# Substitutions in a minibinder against YhbY

The binder covers a patch of loops and adjoining helices on YhbY, an RNA-binding ribosome assembly protein from Bacillota. This surface mixes hydrophobic side chains with charged groups and exposed backbone. All structures and outcomes here are computed, with no assay behind them.

Target sequence: MITGKQRAYLRKMAHQLEPIFQIGKEGVTDAFIDGLNKALTKREILKVHILETAMLDTRDTCNYVAERLGAEPVQAIGNKFIIYRKSDEEKYRKIELPRK

Starting binder sequence: SKKEEEEARLKSLVESIRLLANNMQRRLDSGDINAELAAQFAEVLSEHISQVEKYSGRIARRALRRLRRLRRAERRLARQ

The binder's first helix lies against target Val28, the loop from Met55 to Asp57, and helical Asp60, Tyr64 and Arg68. Its second helix meets target Met55 and Lys25. Every substitution is in the binder, and each design is built on and compared with the reference, the best design up to that point.

## 1. Leu20 to Val

Leu20, in the first helix, rests against target Met55. The substitution is predicted to enhance affinity for the target. Val20 contacts target Leu56 instead, as does binder Leu19. The shorter side chain may let the helix settle closer to this hydrophobic loop. This design becomes the reference.

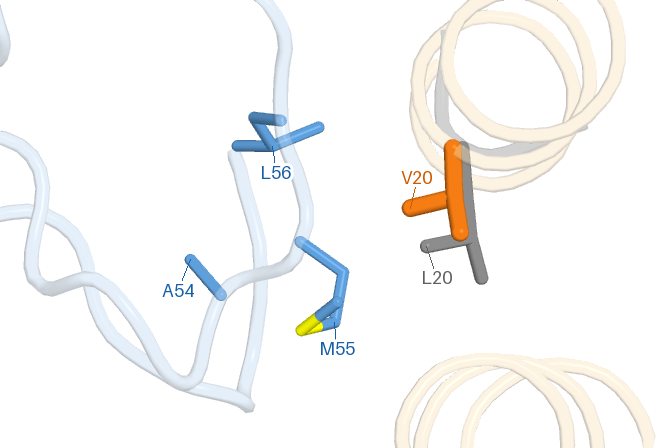
Leu20 to Val beside target Ala54, Met55 and Leu56, with the old side chain gray, the new one orange and target residues blue. Throughout, dashed lines are the polar contacts of just the one model drawn; the text follows the consensus of the predictions, so the two can differ.

## 2. Arg9 to Lys

Arg9, early in the first helix, only grazes target Asp30. Predicted binding stays about where it was. Lys9 is similarly peripheral and keeps the positive charge, which probably explains the tolerance, although binder Leu19 loses contact with target Leu56. The reference keeps Arg9.

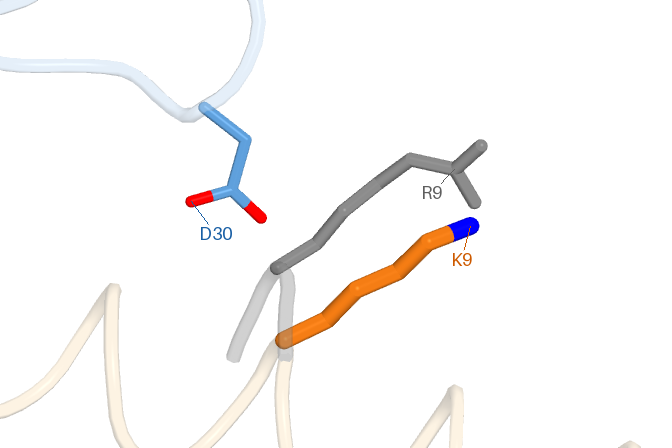
Arg9 to Lys, shown with target Asp30.

## 3. Asn23 to Gln

Asn23, in the first helix, hydrogen-bonds to the backbone of target Met55 and lies against Asp57. The Gln variant shows sharply reduced predicted binding, and the model cannot place it reliably. Gln keeps the amide but adds a methylene, which may carry it past the position needed for that hydrogen bond. Asn23 stays.

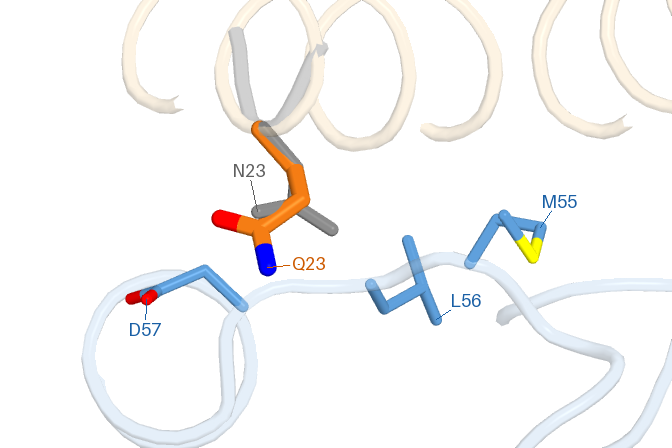
Asn23 to Gln near target Met55, Leu56 and Asp57.

## 4. Leu19 to Ala and Phe41 to Ile

Leu19, in the first helix, touches target Leu56, Asp60 and Tyr64, while Phe41, in the second, meets target Met55. In the prediction, the pair appears to impair binding severely, leaving no dependable pose. Both substitutions remove hydrophobic bulk and could leave gaps at the interface, but their effects cannot be separated. Neither is kept.

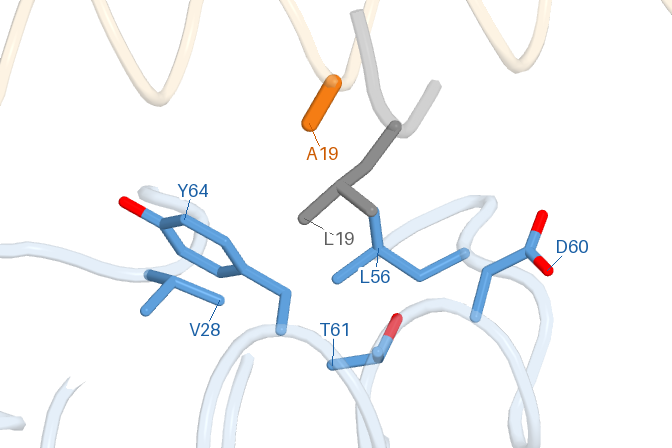
Leu19 to Ala, with the variant overlaid on the earlier pose, among target Val28, Leu56, Asp60, Thr61 and Tyr64.

## 5. Glu15 to Asp

Glu15, in the first helix, leans on target Tyr64. Predicted binding after the substitution is stronger. Asp15 keeps that contact and adds a hydrogen bond to the tyrosine, while binder Val44 gains contact with target Lys25. The shorter side chain probably holds its carboxylate at a better distance from the tyrosine hydroxyl. Asp15 joins Val20 in the reference.

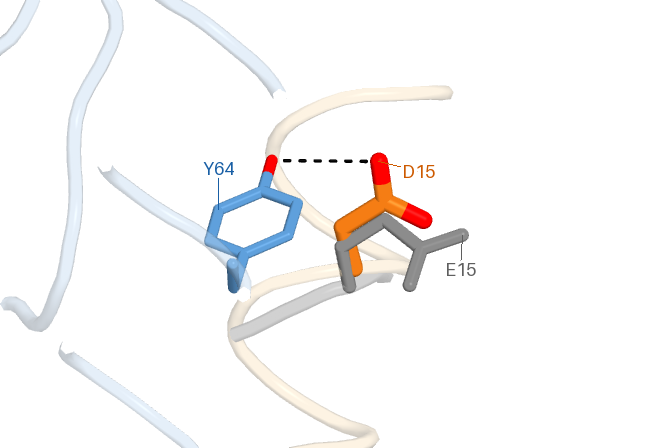
Glu15 to Asp beside target Tyr64.

## 6. Ser12 to Lys and Gln40 to Glu

Ser12, in the first helix, hydrogen-bonds to target Asp30 and Arg68, and Gln40, in the second, lies against target Met55. The binder bearing both substitutions is predicted to fall far short of the reference, and its placement is uncertain. Lys12 could crowd or repel target Arg68, and Glu40 would put a charge beside a hydrophobic side chain. Either could be responsible, and both are dropped.

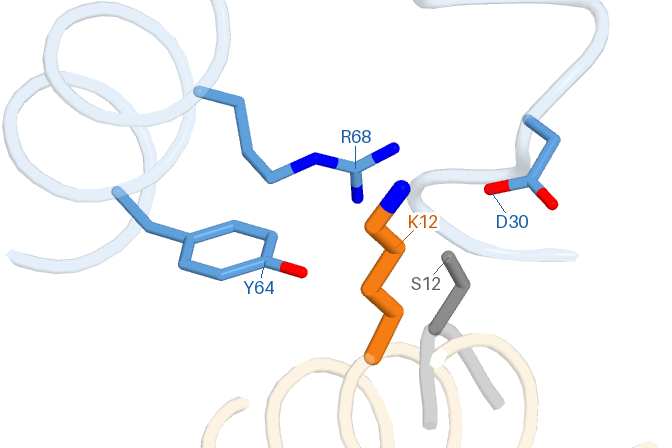
Ser12 to Lys near target Asp30, Tyr64 and Arg68.

## 7. Val44 to Ile

Val44, in the second helix, contacts target Lys25 and Met55. The substitution greatly reduces predicted affinity. Ile44 touches the same residues, but binder Ser12 loses its hydrogen bond to target Arg68. The extra carbon may nudge the binder out of position, though the contacts do not explain so large a loss. Val44 stays.

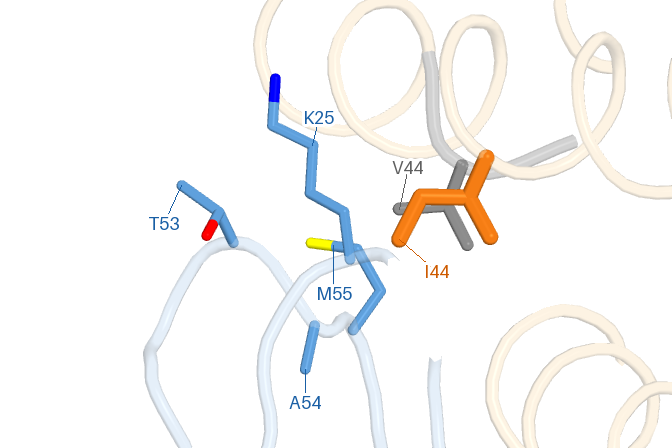
Val44 to Ile among target Lys25, Thr53, Ala54 and Met55.

## 8. Ser50 to Ala

Ser50, in the second helix, has no persistent contact with the target. Binding is predicted to stay essentially put. Ala50 also makes no lasting contact, so the lost hydroxyl presumably contributed little to the interface. The reference is unchanged.

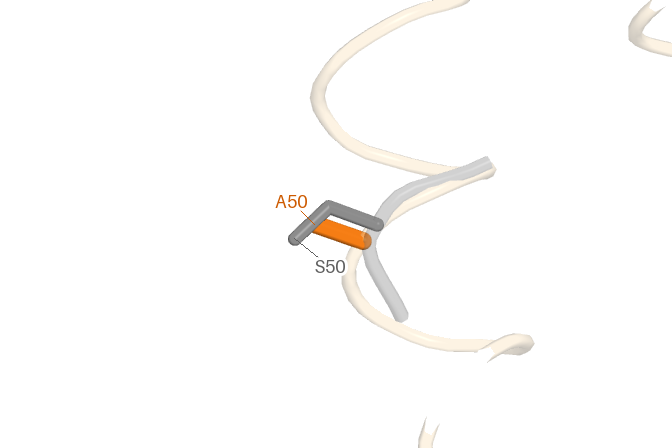
Ser50 to Ala, with no target residue near enough to draw.

## 9. Leu19 to Phe

Leu19 sits against Asp60 and Tyr64 on the target helix. The Phe variant shows greatly reduced predicted binding, with no trustworthy placement. A rigid aromatic ring probably fits poorly in the space that the branched leucine fills, even though both are hydrophobic. Leu19 is retained.

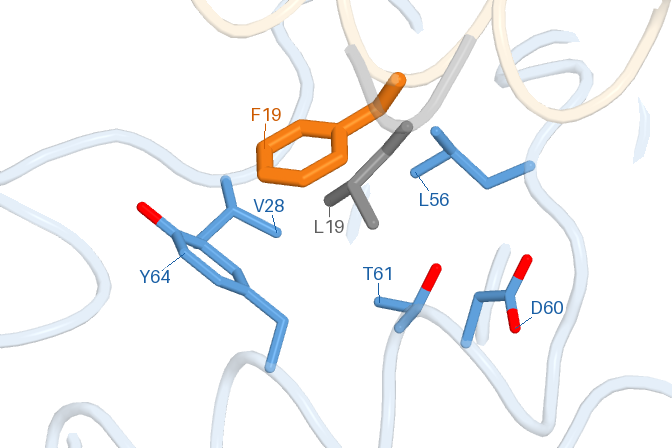
Leu19 to Phe among target Val28, Leu56, Asp60, Thr61 and Tyr64.

## 10. Met24 to Gly

Met24, in the first helix, makes no sustained target contact. The substitution appears to impair binding in the model. Gly24 makes none either, but the interface shifts. Binder Ser16 and Leu19 settle against target Val28, and Leu19 also reaches Thr61. Meanwhile, Asp15 loses its hydrogen bond to target Tyr64, and Val44 leaves target Lys25. Glycine may loosen the helix that presents much of the interface. Met24 stays.

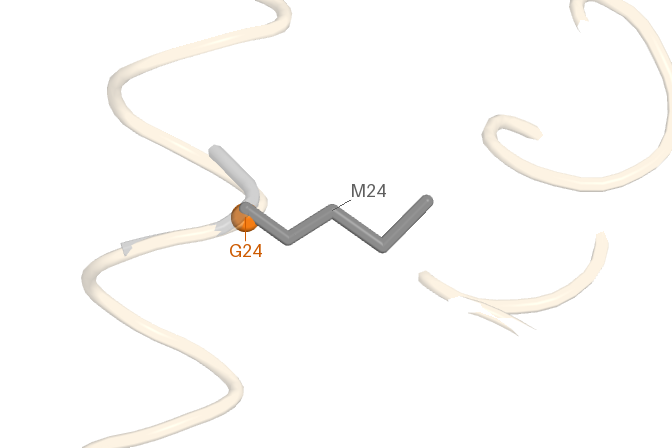
Met24 to Gly, with no target residue close enough to show.

## 11. Val44 to Phe and Glu47 to Asp

In the second helix, Val44 touches target Lys25 and Met55, while Glu47 only brushes target Lys25 and Glu26. Predicted binding after these substitutions is far weaker, and the pose is unresolved. Crowding by Phe44 would be consistent with the Ile44 result, but a contribution from Asp47 cannot be excluded. Neither is carried forward.

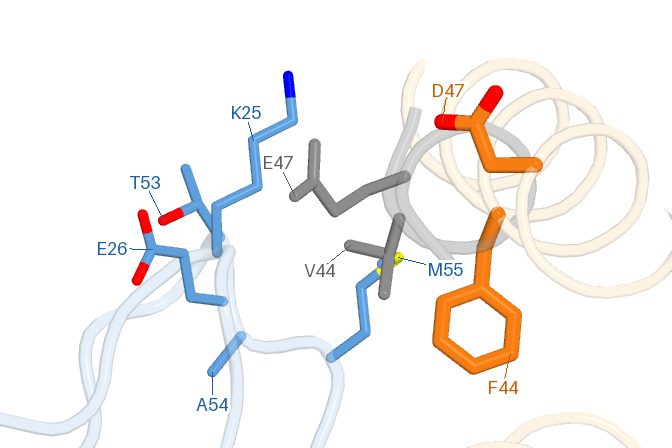
Val44 to Phe and Glu47 to Asp near target Lys25, Glu26, Thr53, Ala54 and Met55.

## 12. Gln51 to Tyr and Gly57 to Pro

Gln51, in the second helix, makes marginal contact with target Glu26, and binder Gly57, in the third, has no stable target contact. The binder bearing both substitutions is predicted to outperform the reference. Neither new residue holds a contact with the target, but binder His48 now meets target Glu26, while Val44 leaves target Lys25. The benefit may be indirect, perhaps through a stiffer backbone or an adjusted second helix, and cannot be assigned to either substitution. Both enter the reference.

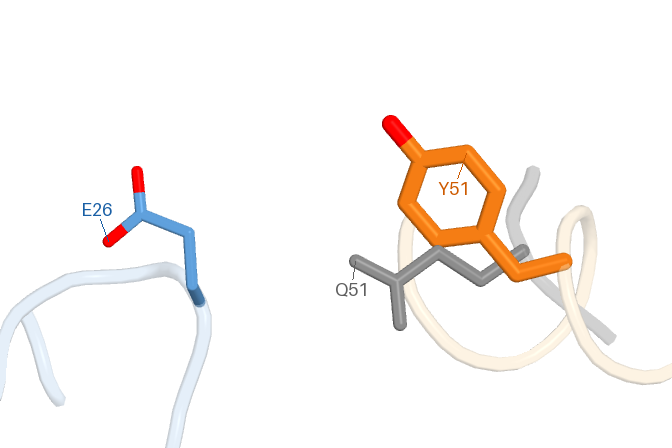
Gln51 to Tyr, shown with target Glu26.

## 13. Asn23 to Lys

Asn23 hydrogen-bonds to the backbone of target Met55 and touches Leu56 and Asp57. The substitution is predicted to reduce affinity. Lys23 still touches both residues, but its hydrogen bond moves to the backbone of target Leu56, and binder Val20 gains contact with target Met55. As with Gln, a longer side chain seems to suit this loop less well. Nearby target Asp57 may favor the positive charge and soften the loss. Asn23 is kept.

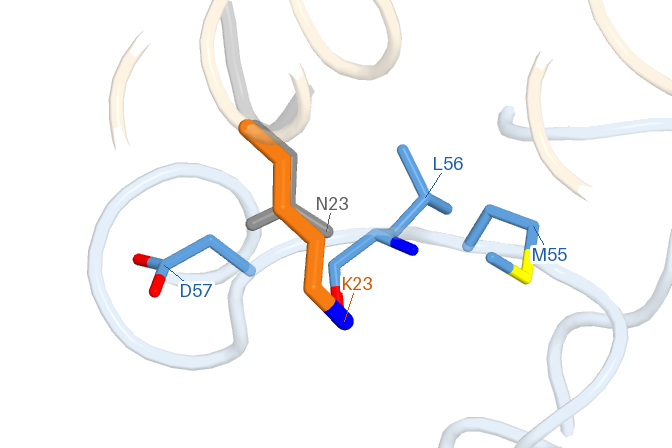
Asn23 to Lys beside target Met55, Leu56 and Asp57.

## 14. Leu19 to Val

Leu19 bridges target Leu56, Asp60 and Tyr64. With Val here, predicted binding drops steeply, and the model finds no convincing pose. Valine is probably too short to span these residues. Together with the Phe result, this suggests that the site selects for leucine's size and shape. The reference stands.

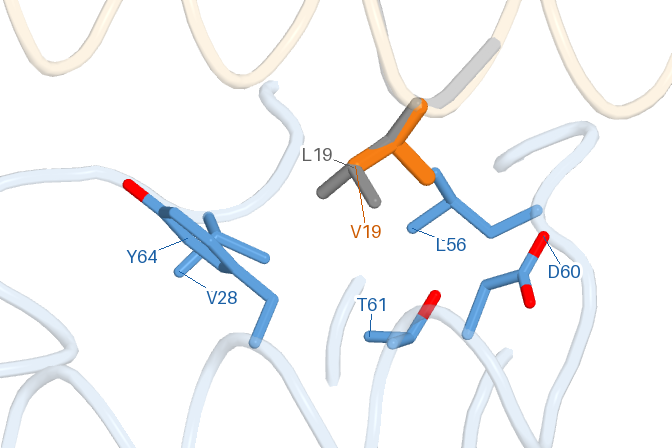
Leu19 to Val, with the variant superimposed on the earlier pose, among target Val28, Leu56, Asp60, Thr61 and Tyr64.

## 15. Ser16 to Asn and Leu19 to Phe

In the first helix, Ser16 hydrogen-bonds to the backbone of target Val28, and Leu19 contacts target Leu56, Asp60 and Tyr64. The double variant shows reduced predicted binding and adopts a different pose. Asn16 touches target Phe21 and hydrogen-bonds to the backbone of Gln22. Phe19 lies against target Pro19, Ile20, Phe21, Gln22 and His49. The move suggests that the larger side chains fit the original site poorly, and the new contacts do not appear to compensate. Both substitutions are discarded.

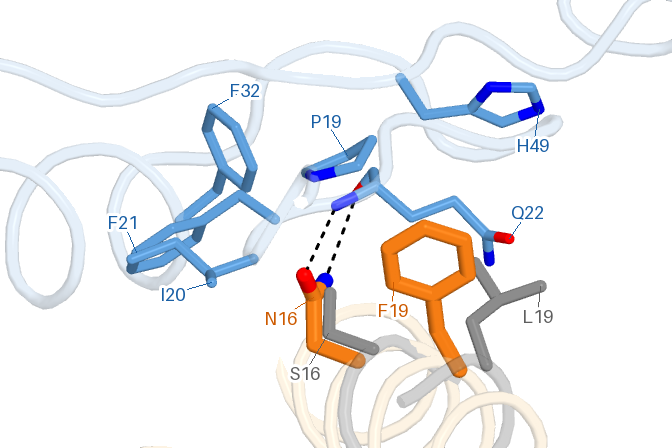
Ser16 to Asn and Leu19 to Phe, with the old binder overlaid on the new pose, near target Pro19, Ile20, Phe21, Gln22, Phe32 and His49.

## 16. Arg26 to Asn and Gln40 to Ser

Arg26, in the first helix, forms a salt bridge with target Asp57, and Gln40, in the second, rests on target Met55. The pair appears to impair modelled binding severely. Asn26 lacks the salt bridge and only skims target Asp60. Ser40 still touches target Met55, while binder Asn23 loses contact with target Leu56. Losing a positive charge at this acidic patch is a plausible cause, but neither substitution is tested alone. Neither is kept.

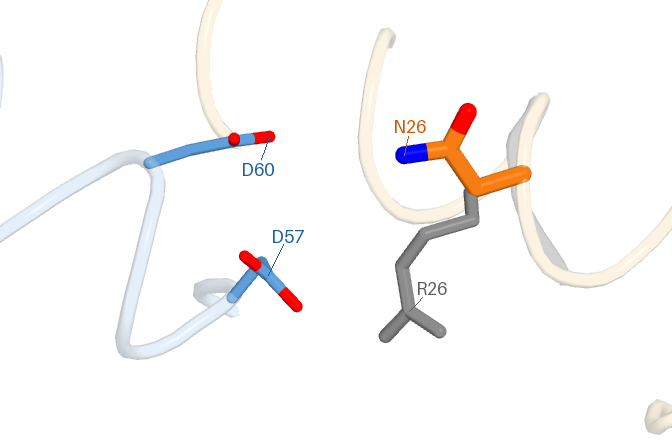
Arg26 to Asn near target Asp57 and Asp60.

## The final design

The best design is design 12, which carries Leu20 to Val, Glu15 to Asp, Gln51 to Tyr and Gly57 to Pro. It is predicted to bind far better than the starting binder, with a confidently modelled interface.

Final binder sequence: SKKEEEEARLKSLVDSIRLVANNMQRRLDSGDINAELAAQFAEVLSEHISYVEKYSPRIARRALRRLRRLRRAERRLARQ

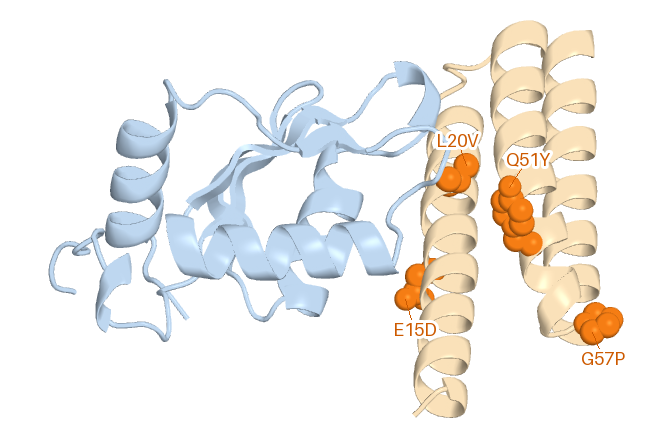
The final complex, with the target pale blue, the binder pale orange and side chains that differ from the start as orange spheres.

## What the target wants from a binder

The predictions favor closely fitted side chains around the target loop from Met55 to Asp57. On the binder's first helix, Leu19 spans target Leu56, Asp60 and Tyr64, and a compact Val20 meets Leu56. Short polar residues supply hydrogen bonds: Asp15 to target Tyr64, Asn23 to the Met55 backbone and Ser16 to the Val28 backbone. Arg26 offers a positive charge to target Asp57. Ser16 and Arg26 change only alongside other residues, so their individual importance is less certain.

On the second helix, Leu37, Gln40, Phe41 and Val44 surround target Met55. Glu43 forms a salt bridge with target Lys25, and His48 hydrogen-bonds to that residue's backbone while touching Glu26. Of these binder positions, only 44 is tested alone, and the predictions prefer Val to Ile. They also favor Tyr51 and Pro57 as a pair, although neither steadily contacts the target.

The predictions argue against resizing Leu19, lengthening Asn23, enlarging Val44 or placing glycine at position 24 in the first helix. Conservative substitutions at peripheral positions 9 and 50 make little computed difference, whereas a single carbon added within the interface can cost much of the predicted affinity.